Designing an antibody Fv against a CRM domain-containing protein

The binder covers a surface of its target, a CRM domain-containing protein, that is made mostly of loops. One loop presents a glutamine, a lysine, leucines and an asparagine before running into a helix, and another presents a glutamate, a threonine and a proline.

Target sequence: MLTSKQRAKLKSIASTADTIGQIGKLGLNDTTYEQVSQALAARELVKYRVLETCPLSPREAAELLAEKTGAQVVQVIGSRIVLYRPNPEKPVIQL

Starting Fv: VH: QVQLVQSGAEVKKPGASVKVSCKASGYTFTSSGINWMRQAPGQGLEWMGWINSNTGKPTYADKFQGRVTFTLDTSISTAYMELSRLRSDDTAVYYCARMGYDSSTGELESIWGQGTLVTVSS VL: DVVMTQSPLSLPVTLGQPASISCRSSQSLNPLNLNKQLHWYLQKPGQSPQLLIYEISKRASGVPDRFSGSGSGTDFTLKISRVEAEDVGVYYCMQDDGERDTFGQGTKLEIK

All structures here are computer models of the complex, and the outcomes are predicted from them rather than measured. Numbering is sequential along each chain. Each step modifies the current lead, the best design so far, and is compared with it.

1. What happens with heavy-chain N54→M/G100→M and light-chain D101→W? The variant scores far below the starting design. Originally, heavy-chain N54 hydrogen-bonds to the backbone of target P55, heavy-chain G100 has no steady contact, and light-chain D101 forms a salt bridge with target K25. The variant cannot be placed reliably on the target. Tryptophan cannot supply the charge that pairs with the lysine, but any of the three substitutions could be responsible.

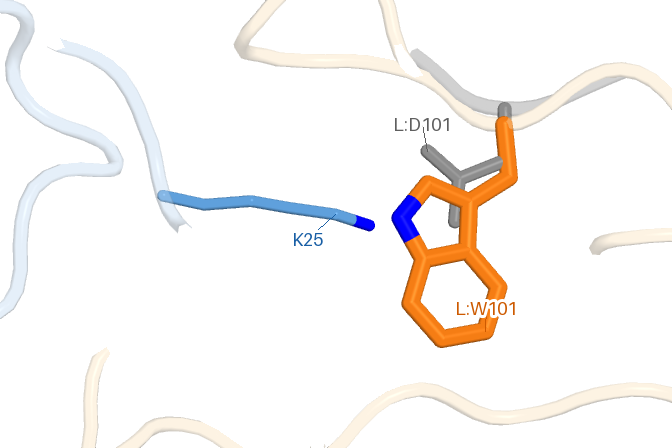
Light-chain D101→W near target K25, with the variant laid onto the earlier design's pose, the old side chain gray, the new one orange and the target blue. These views use one predicted model apiece and draw its polar contacts as dashes; some don't hold up in repeat predictions, and the text doesn't count them.

2. How does heavy-chain Y101→N fare in CDR-H3? It scores about level with the current lead and is not kept. The tyrosine rests against target L26 and N29. Asparagine stays against N29 but trades the L26 packing for hydrogen bonds to the backbone of target L26 and L28. Light-chain N35 and E55 also gain hydrogen bonds to target N29, and E55 to target T31. The polar gains plausibly offset the loss of the ring.

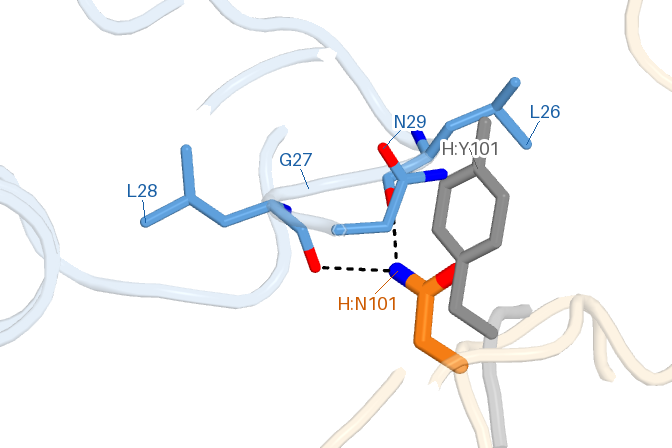
Heavy-chain Y101→N with target L26, G27, L28 and N29.

3. What about heavy-chain Y101→T? It underperforms the current lead in silico. Threonine also keeps the contact with target N29 and gives up packing against L26, while light-chain E55 again gains hydrogen bonds. However, it bonds to the target backbone only at L28, which may be too little compensation.

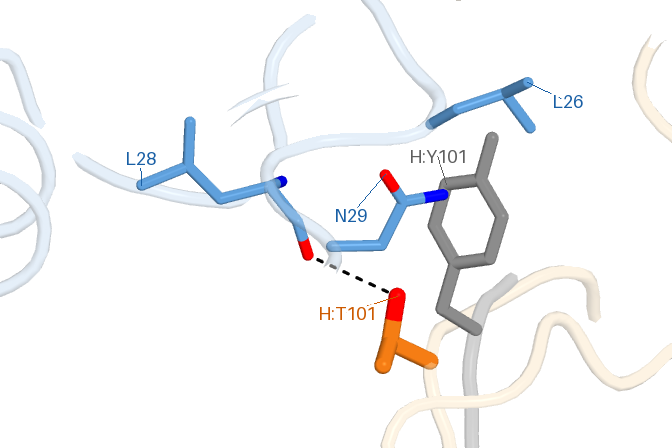
Heavy-chain Y101→T with target L26, L28 and N29.

4. Where does heavy-chain T30→L with light-chain D96→E/E99→A land? It lands far below the current lead. Beforehand, heavy-chain T30 grazes target P55, light-chain E99 grazes target L51 and T53, and light-chain D96 lies against target K25. Glutamate keeps the charge of aspartate but is longer, so it might crowd the lysine. With no dependable model of this complex, the cause stays open.

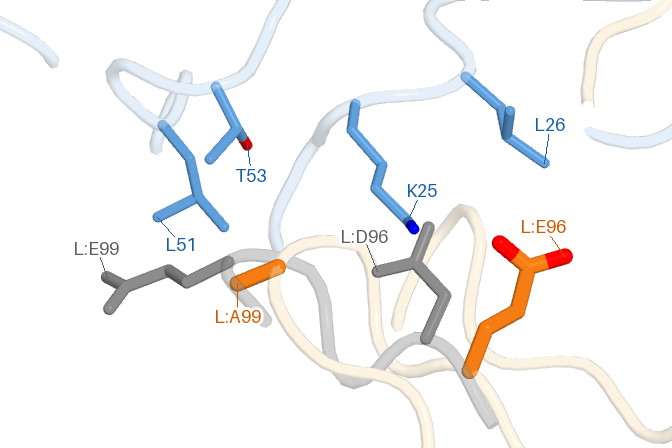
Light-chain D96→E/E99→A with target K25, L26, L51 and T53.

5. What follows from heavy-chain N52→H/G106→Y and light-chain D97→T? The combination underperforms by a wide margin in silico. In the current lead, heavy-chain N52 hydrogen-bonds to the backbone of target E52 and C54, while heavy-chain G106 and light-chain D97 only brush target N29 and Q22, respectively. Histidine may not reproduce the small amide's bonding geometry, but the variant's placement is uncertain and no substitution can be singled out.

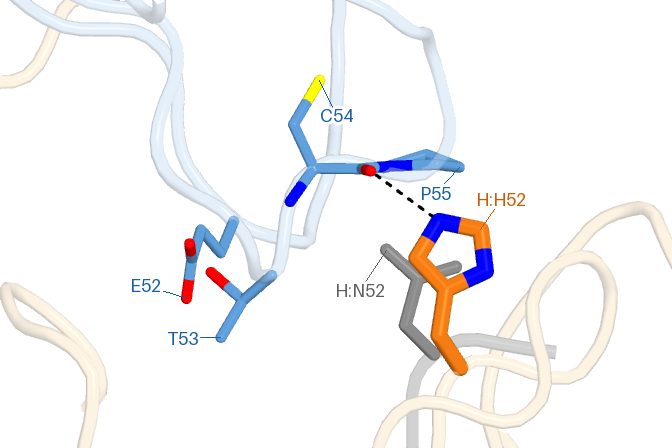
Heavy-chain N52→H with target E52, T53, C54 and P55.

6. How does heavy-chain Y101→R compare? It scores far below the current lead. Arginine stays against target N29 and hydrogen-bonds to the backbone of L26, but loses the tyrosine's packing against that leucine. A long, charged side chain seems a poor match for this partly nonpolar patch.

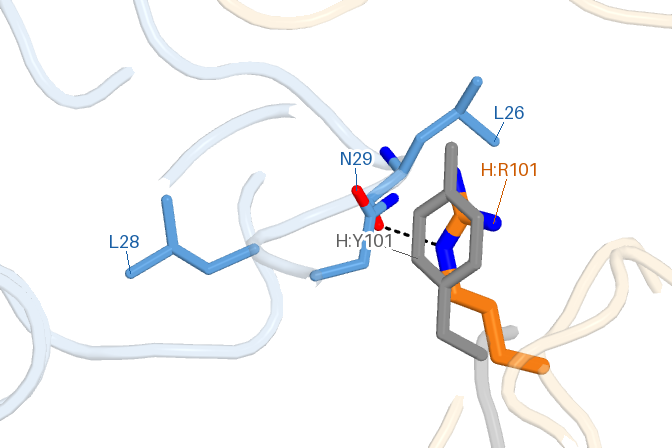
Heavy-chain Y101→R with target L26, L28 and N29.

7. And if heavy-chain Y101→R comes with light-chain L32→D/N33→D? The result is again far below the current lead. The arginine retains only its contact with target N29. Both CDR-L1 aspartates preserve the hydrogen bonds to target Q22, but the leucine's nonpolar contact with target I20 disappears. Heavy-chain W50 and light-chain D96 also come away from target K25, and new contacts from light-chain N35 and Q37 do not rescue the design. Since arginine alone is already costly, the aspartates' share is unclear.

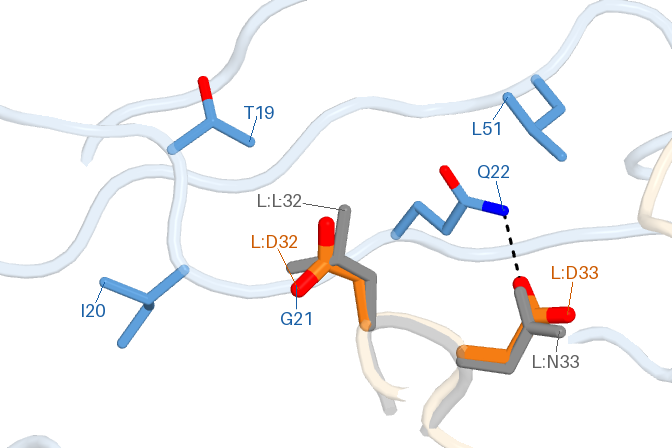
Light-chain L32→D/N33→D with target I20, G21, Q22 and nearby residues.

8. What does light-chain D96→Q do by itself? It greatly underperforms the current lead in silico. The CDR-L3 aspartate sits against target K25, and with glutamine the model finds no reliable binding arrangement. Glutamine is both neutral and longer. Together with the glutamate in step 4, this suggests that length may matter here as well as charge.

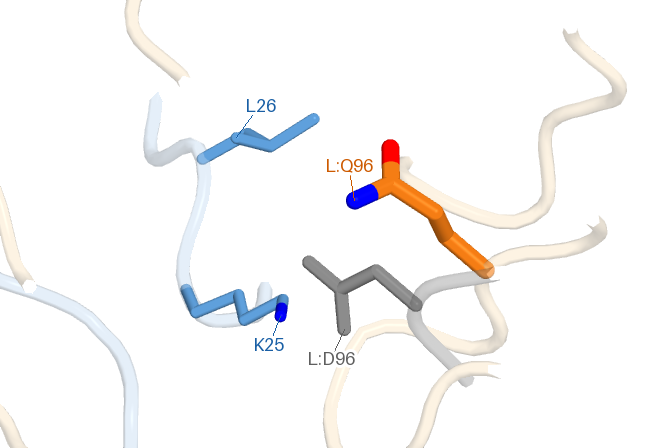
Light-chain D96→Q with target K25 and L26.

9. What is the effect of light-chain E55→N in CDR-L2? The variant scores below the current lead. The glutamate only skims target N29 and T31, and the shorter asparagine has no steady contact. Elsewhere, light-chain N35 gains a hydrogen bond to the backbone of target G27, while heavy-chain N54 loses its bond to target P55. Lost reach or a small shift of the whole Fv could account for the drop.

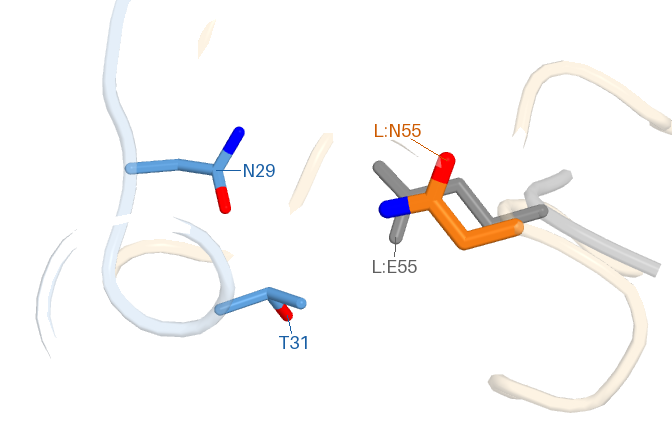
Light-chain E55→N with target N29 and T31.

10. Where does heavy-chain Y101→H stand? It underperforms the current lead in silico. Histidine lies against target N29 and hydrogen-bonds to the backbone of L26, and light-chain E55 gains a bond to target N29. Yet the smaller, more polar ring loses the tyrosine's packing against the leucine, and the compensation appears incomplete.

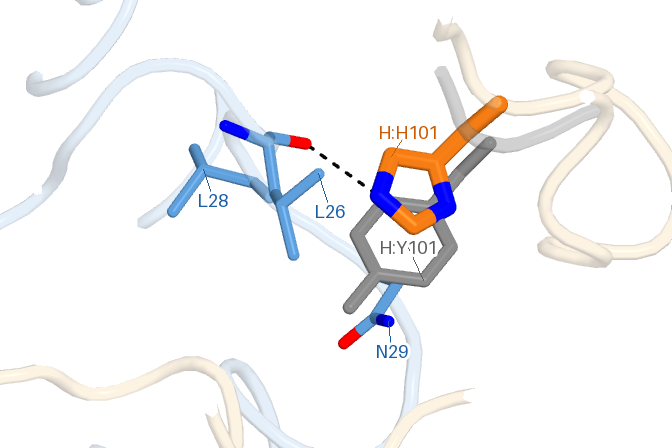
Heavy-chain Y101→H with target L26, L28 and N29.

11. What comes of heavy-chain S103→L in CDR-H3? It outperforms the starting design in silico and becomes the current lead. The serine has no steady contact, whereas leucine lightly touches target L28 and L64, both nonpolar like itself. Heavy-chain Y101 gains a backbone-to-backbone hydrogen bond with target L26 and contact with G27, and the backbone of heavy-chain G106 bonds to target N29. Heavy-chain M99 loses contact with target L26, and light-chain L34 loses its bond to target Q35. The benefit may come from a better-seated loop as much as from the leucine's own contacts.

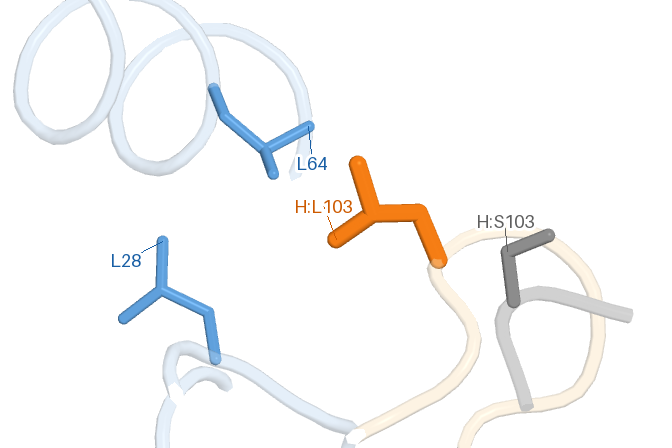
Heavy-chain S103→L with target L28 and L64.

12. How does light-chain K36→P fare in CDR-L1? It scores above the current lead and is carried forward. The lysine has no consistent partner on the target, and proline only grazes target T31. Light-chain L34 gains packing against target I23, while light-chain G98 loses a backbone bond with target K25 and light-chain E99 loses packing against target T53. Proline restricts the backbone and may steady the loop, though the contacts alone do not explain the gain.

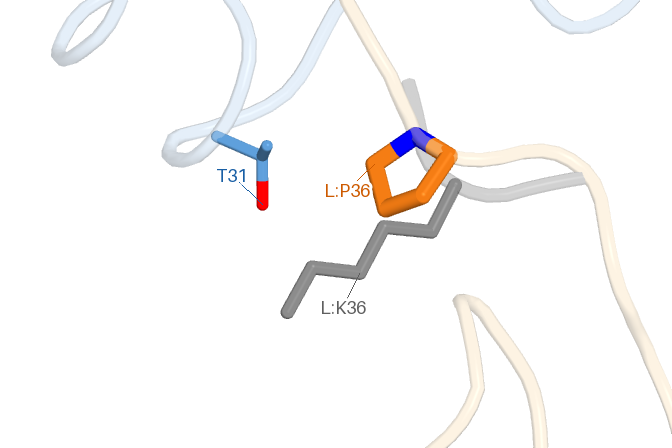
Light-chain K36→P with target T31.

13. What happens with heavy-chain W50→Q/G100→I/G106→H? The variant outperforms the current lead in silico and replaces it. Glutamine lies against target K25 and T53, as the tryptophan does. Isoleucine turns a glancing contact with target L26 into packing against L26 and P55. Histidine keeps the backbone hydrogen bond to target N29, and also rests against target D30 and bonds to its backbone. Filling space beside the former glycines is a plausible explanation, but the credit belongs to the set.

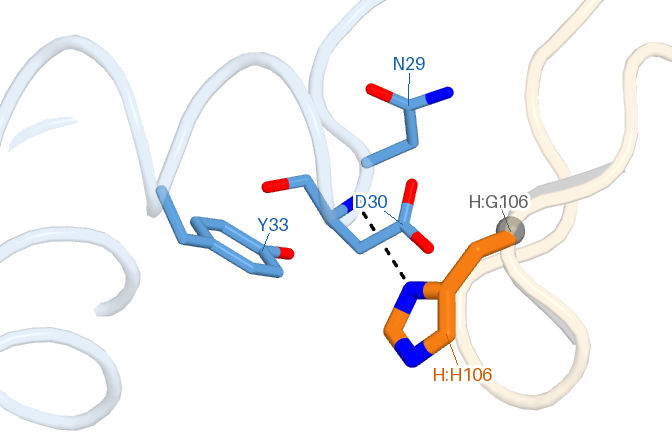
Heavy-chain G106→H with target N29, D30 and Y33.

14. What about heavy-chain S32→G/Y101→F with light-chain N33→T? This scores below the current lead. Glycine grazes target P55 just as serine does, and phenylalanine preserves the tyrosine's contacts with target L26, L28 and N29. Threonine, however, loses the asparagine's hydrogen bond to target Q22, and light-chain L32 comes off target G21. These CDR-L1 losses may outweigh the new contacts of light-chain D96 and G98 with target K25, although no substitution is isolated.

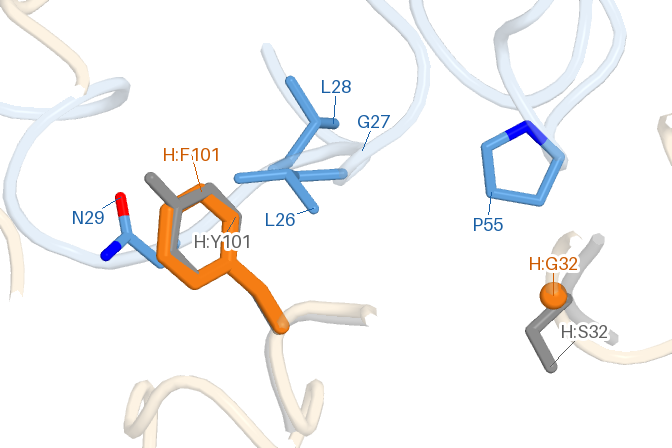
Heavy-chain S32→G/Y101→F with target L26, G27, L28, N29 and P55.

15. How does light-chain G98→F compare? It scores far below the current lead. The backbone of this CDR-L3 glycine hydrogen-bonds to target T53. Phenylalanine loses that bond and merely brushes target Q22, against which light-chain N33 gains packing. The loop probably needs glycine's small size or backbone freedom to approach the target.

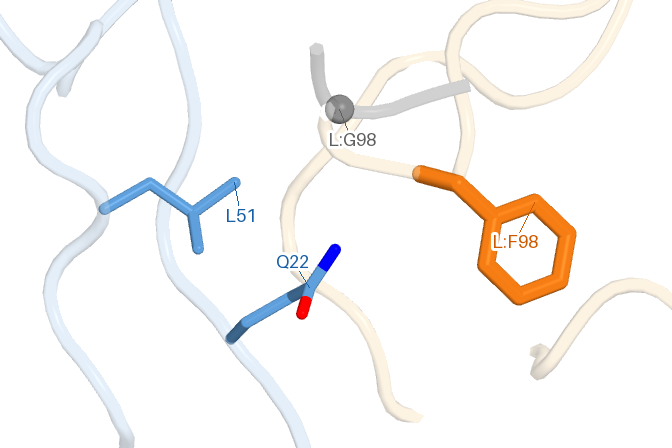
Light-chain G98→F with target Q22 and L51.

The best design overall comes from step 13. It carries heavy-chain W50→Q/G100→I/S103→L/G106→H and light-chain K36→P, scores far above the start, and has a confidently predicted interface.

Final Fv: VH: QVQLVQSGAEVKKPGASVKVSCKASGYTFTSSGINWMRQAPGQGLEWMGQINSNTGKPTYADKFQGRVTFTLDTSISTAYMELSRLRSDDTAVYYCARMIYDLSTHELESIWGQGTLVTVSS VL: DVVMTQSPLSLPVTLGQPASISCRSSQSLNPLNLNPQLHWYLQKPGQSPQLLIYEISKRASGVPDRFSGSGSGTDFTLKISRVEAEDVGVYYCMQDDGERDTFGQGTKLEIK

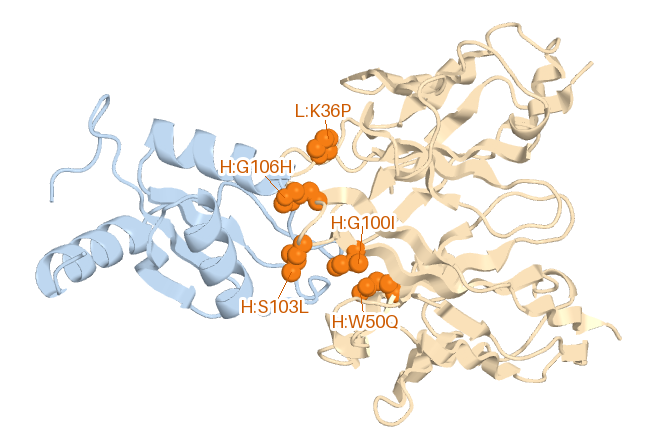
The whole final complex, with the target pale blue, the binder pale orange and the side chains that differ from the start as orange spheres.

So what does this target want from a binder? Around target K25, the predictions favor short acidic side chains at light-chain 96 and 101, with a hydrogen bond from heavy-chain N35. Around target L26 and L28, they favor nonpolar bulk from heavy-chain I100, Y101, L103 and L108. Among single replacements for that tyrosine, only asparagine keeps pace.

Along the target loop from E52 to P55, the favored design uses the small amides of heavy-chain N52 and N54, the positive charge of heavy-chain K57 and the backbone of light-chain G98. Light-chain L32, N33 and L34 cover target I20 to I23 with an amide between two leucines, and proline is favored nearby at light-chain 36. Target N29 to T32 takes polar partners: heavy-chain H106 and light-chain N35, E55 and K58.

The predictions argue against altering the aspartates beside target K25, placing arginine, threonine or histidine at heavy-chain 101, shortening light-chain E55 to asparagine, or putting a bulky ring at light-chain 98.